Q: The target is a bacterial protein, transcription regulator PadR N-terminal domain-containing protein.

Target sequence: MSEPTRGLLPGTVDLVILQTLTQGPLHGFGVSRSIQARSEGALELQDAALYQALHRMERAGWIEAEWGVSDKGRRAKFYHLTAEGHRQLEQEVGFWRRYAEAVFKVLEPVASEG

Starting minibinder: SEEKKEIKESFLQWKALEKEFKKYAKKGKLSKEFAKEFVEVFARATKSYKNGTYDEILEDLFYYFQYKMEDQVAAN

A: All structures and outcomes here are computed predictions, plausible but not confirmed by measurement.

Q: What does I57M do in the binder's third helix?

A: Computed binding holds steady. Isoleucine rests against target A48, while methionine reaches target Y51 and Q52, apparently an even trade. The baseline keeps I57.

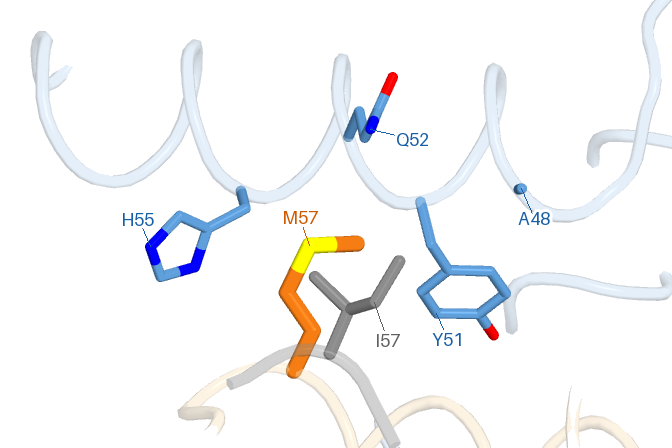
I57M, with the old side chain gray, the new one orange and target A48, Y51, Q52 and H55 blue. These views use one predicted model apiece and draw its polar contacts as dashes; the text counts only contacts that most of the models share.

Q: And D60I, a turn further along?

A: It ranks worse. The aspartate lies against target Y51, hydrogen-bonds to H55 and forms a salt bridge with K77. Isoleucine can make neither polar bond, and the design has no reliable placement on the target.

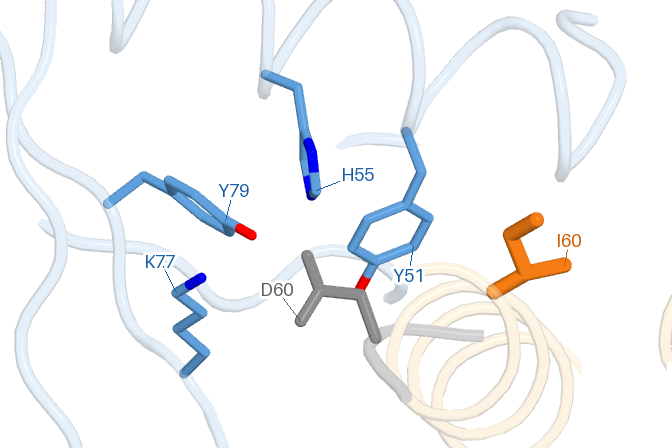
D60I laid onto the earlier pose, with target Y51, H55 and K77.

Q: How does Y64F fare in the same helix?

A: About the same, so Y64 stays. Phenylalanine keeps the contacts with target G28, F29, D47 and Y51 but loses the hydrogen bond to D47. The ring seems to matter more than its hydroxyl.

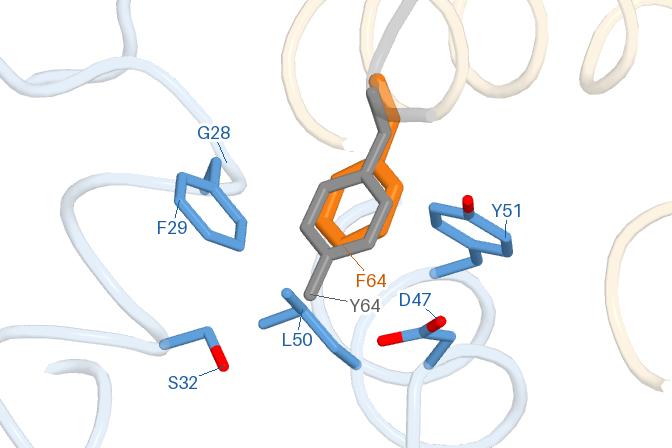
Y64F among target G28, F29, D47 and Y51.

Q: What about Y67E, another turn along?

A: Computed binding goes down. The tyrosine nestles against target H27, F29, S70 and K72 and hydrogen-bonds to target D71. Glutamate replaces that broad ring with a charge, and its own contacts are uncertain.

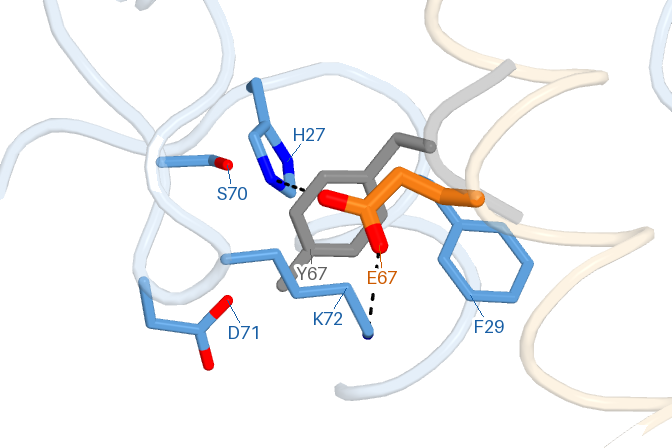
Y67E near target H27, F29, S70, D71 and K72.

Q: And aspartate there, Y67D?

A: This also ranks worse, with no dependable pose. Shorter than glutamate, aspartate probably cannot cover the target's H27 and F29 rings as tyrosine does.

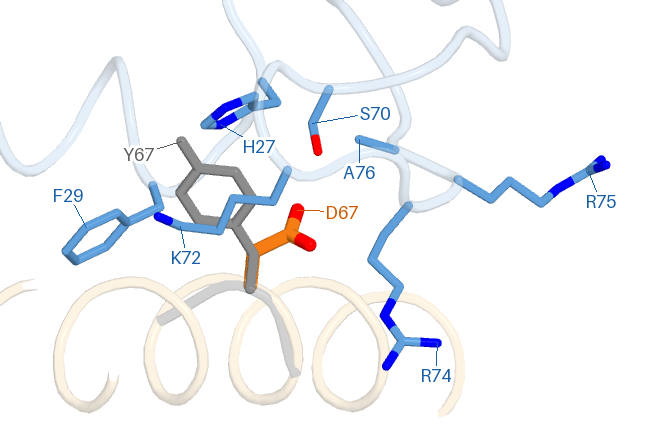
Y67D laid onto the earlier pose, with target H27, F29, S70 and K72.

Q: What happens with D60F?

A: Computed binding drops. A ring could in principle stack on target Y51, but it cannot replace aspartate's polar bonds to H55 and K77. Where it would sit is unclear.

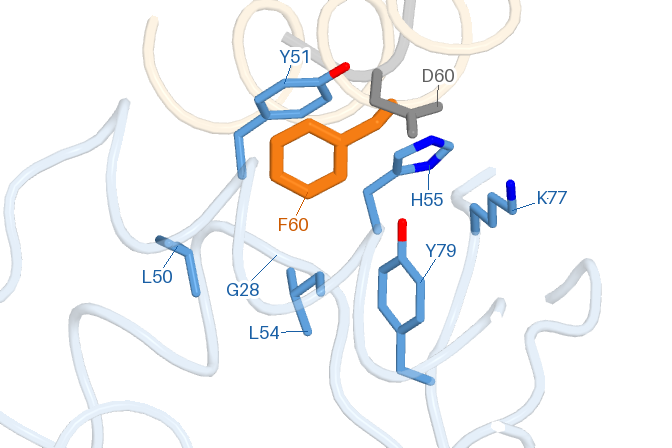
D60F beside target Y51, H55, K77 and Y79.

Q: And with D60L?

A: The design ranks worse, again without a trustworthy pose. Three hydrophobic replacements have now lost to aspartate, suggesting that target H55 and K77 favor a polar, negatively charged partner. D60 stays.

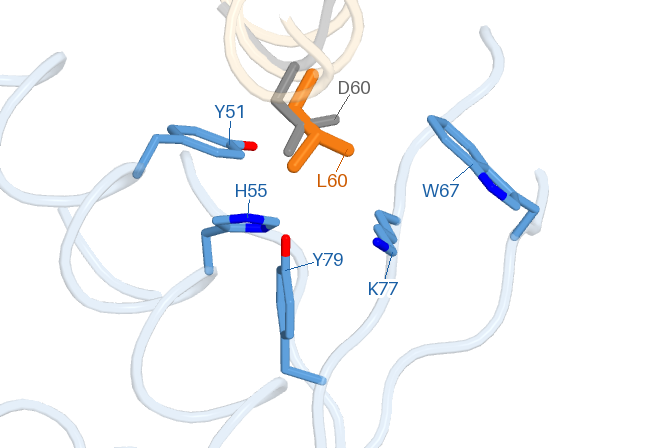
D60L beside target Y51, H55, W67 and K77.

Q: What does E37W do in the binder's second helix?

A: The rank is essentially unchanged, so E37 remains. Glutamate sits near the like charges of target E44 and D47, whereas tryptophan touches target D47 and A48. Other shifts may cancel that relief: binder F65 and K68 lose their packing against target D47 and F29, respectively, and binder D60 nears the negative target E58.

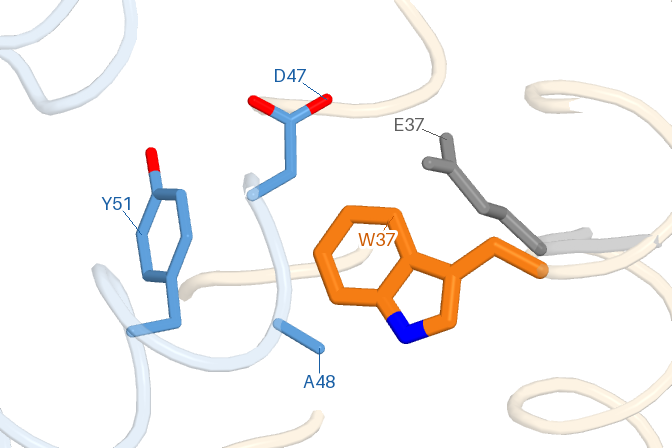
E37W with the old binder laid onto the new pose, near target D47, A48 and Y51.

Q: How does Y67M compare?

A: It comes out about level, and the baseline stands. Methionine keeps target H27 and F29 and adds A76, but lacks tyrosine's other contacts. Binder Y64 gains a hydrogen bond to target S32, while binder D71 loses its salt bridge to target K72. A sizable uncharged side chain appears sufficient here.

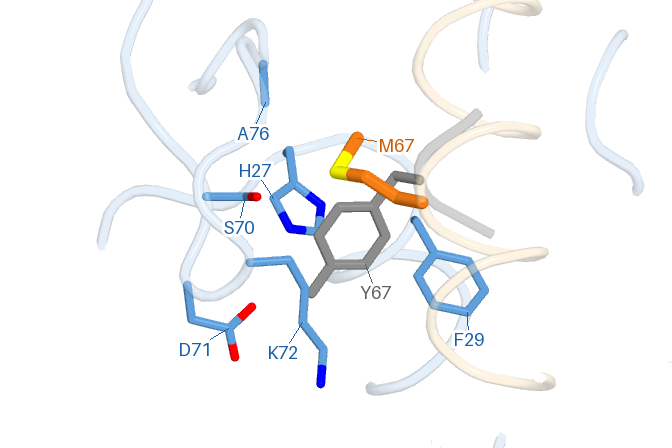
Y67M with target H27, F29, K72 and A76.

Q: What about a positive charge, Y67R?

A: Computed binding goes down. Tyrosine's contacts give way to no clear arrangement. Charges of both signs now fare worse here, so the patch around target H27 and F29 likely prefers a neutral partner.

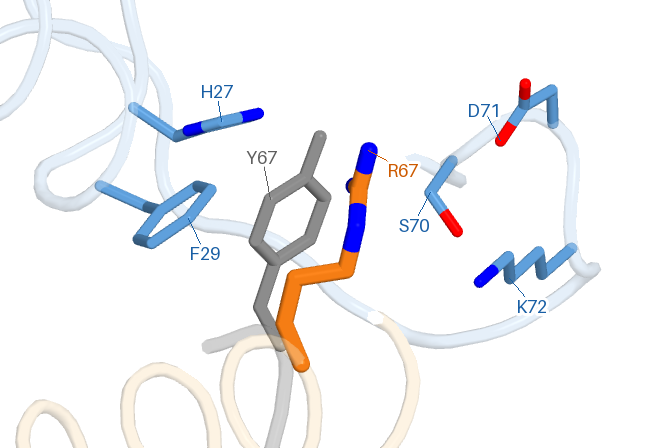
Y67R near target H27, F29, D71 and K72.

Q: And I57A?

A: That ranks worse, and the pose is uncertain. Isoleucine reaches target A48 and methionine finds other partners, so alanine may simply be too short.

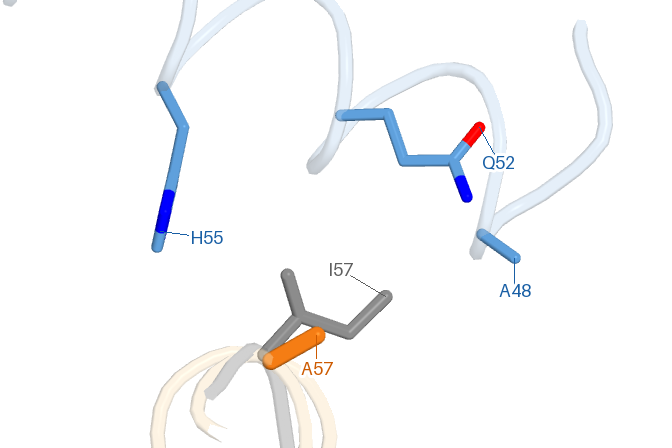
I57A laid onto the earlier pose, with target A48, Q52 and H55.

Q: What does F65Y do in the third helix?

A: Computed binding goes up, making this the new baseline. The ring still touches target D47, and the added hydroxyl hydrogen-bonds to it, while binder Y64 gives up its own bond to D47 and gains contact with target L50. Binder Y67 shifts its hydrogen bond from target D71 to S70 and reaches A76. A hydroxyl suits a carboxylate, though these neighboring shifts may share the credit.

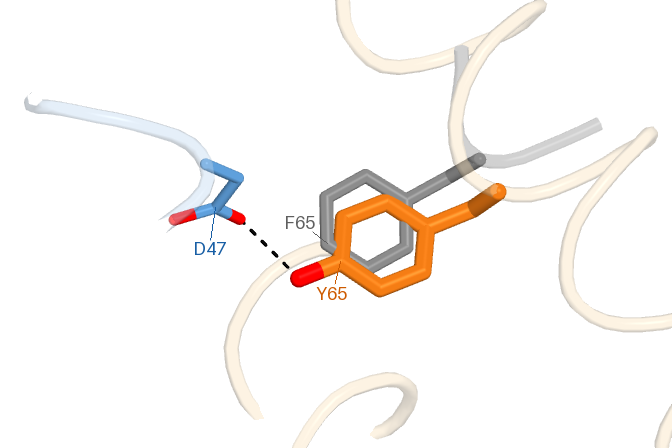
F65Y beside target D47.

Q: From that baseline, what about E59A in the same helix?

A: It ranks far worse and is dropped. The glutamate leans on target W67, and with alanine no reliable pose emerges. That contact alone hardly explains so large a fall.

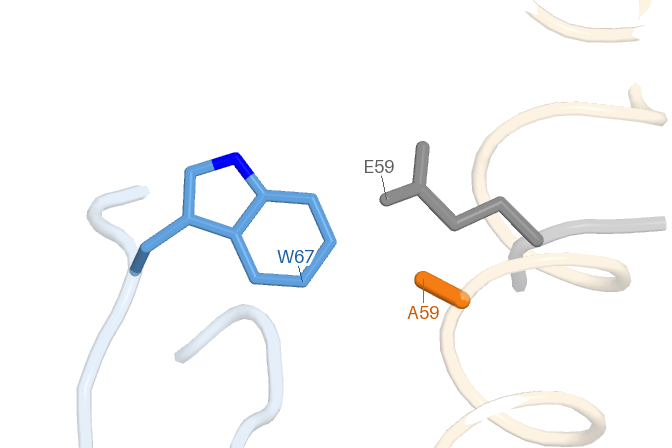
E59A beside target W67.

Q: How does Y67F fare?

A: It ranks better and joins F65Y in the baseline. Phenylalanine keeps the contacts with target H27, F29, S70, R74 and A76, but loses the hydrogen bonds to S70 and the R74 backbone. Binder E59 also leaves target W67. The ring seems sufficient, though these losses don't explain the gain.

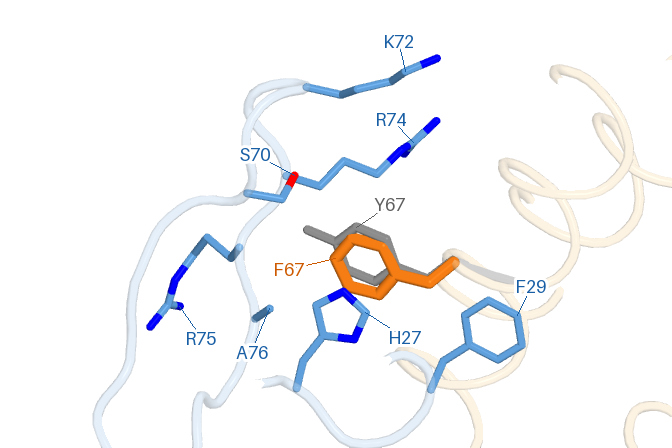
Y67F among target H27, F29, S70, R74 and A76.

Q: What about E70D, toward the end of that helix?

A: Computed binding goes down sharply, so E70 stays. Glutamate lies along target R74 and forms a salt bridge with it. Aspartate keeps the charge but is one carbon shorter, so reach may be the problem, although its placement is too uncertain to tell.

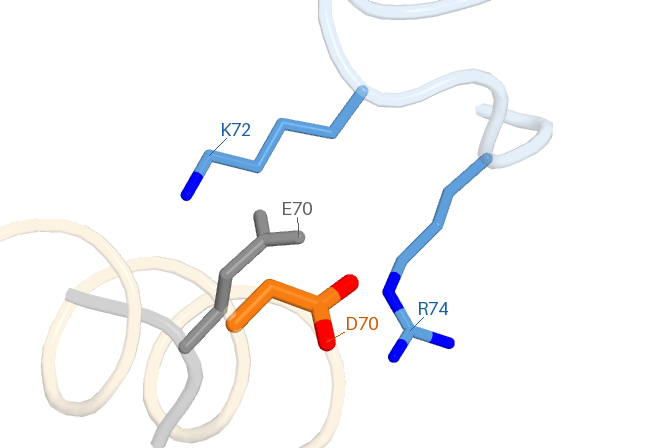
E70D laid onto the earlier pose, with target K72 and R74.

Q: And E6R, in the binder's first helix?

A: Computed binding rises, and the change is carried forward. Neither side chain touches the target steadily. Elsewhere, binder R44 gains a salt bridge to target D47 and binder I57 reaches target Q52, although binder E37 moves near D47's like charge. Any benefit is presumably indirect.

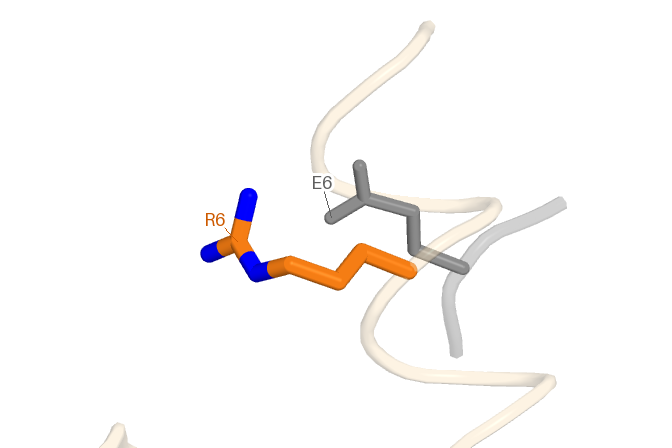
E6R, with no target residue close enough to be drawn.

Q: What does F67Y do on this baseline?

A: It ranks better and is kept. The restored tyrosine holds target H27, F29 and S70, trades R74 and A76 for D71 and K72, and hydrogen-bonds to target D71. The binder's own D71 regains its salt bridge to target K72, while binder I57 loses target A48. Since the opposite change helped before E6R, the hydroxyl's value seems to depend on the rest of the binder.

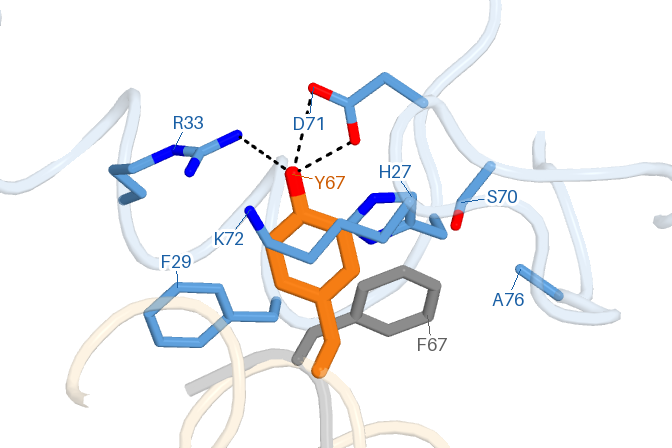
F67Y among target H27, F29, S70, D71 and K72.

Q: Which design is best overall?

A: That one, which differs from the start by E6R/F65Y. It ranks far better than the starting design, and its interface is predicted with confidence.

Final sequence: SEEKKRIKESFLQWKALEKEFKKYAKKGKLSKEFAKEFVEVFARATKSYKNGTYDEILEDLFYYYQYKMEDQVAAN

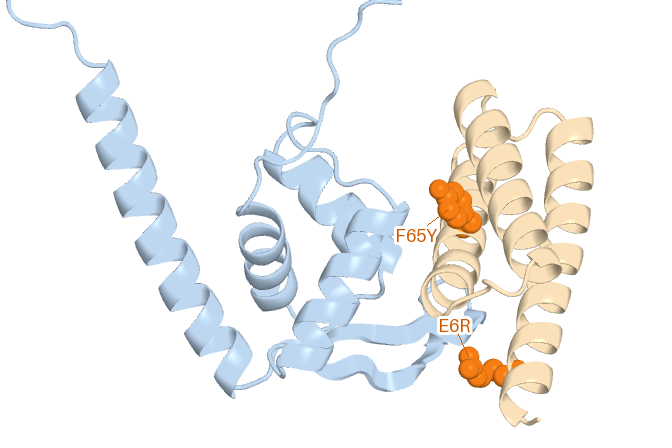
The final complex, with the target pale blue, the binder pale orange and the E6R/F65Y side chains as orange spheres.

Q: What does this target want from a binder?

A: The predictions favor an interface carried by the third helix, with aromatic residues at its center. That means a ring at binder position 64 against target F29 and Y51, a tyrosine at 65 bonding to target D47, and a large uncharged side chain at 67 against target H27 and F29. Position 57 appears to need more bulk than alanine.

Around that center, they favor binder D60 facing target H55 and K77, and the full length of binder E70 facing target R74. Binder E59 and R6 are preferred for less clear reasons. Binder R44 and D71 add salt bridges, though neither is varied here.

The changes to avoid are hydrophobic residues at 60, charges at 67, alanine at 57 or 59, and a shorter acid at 70.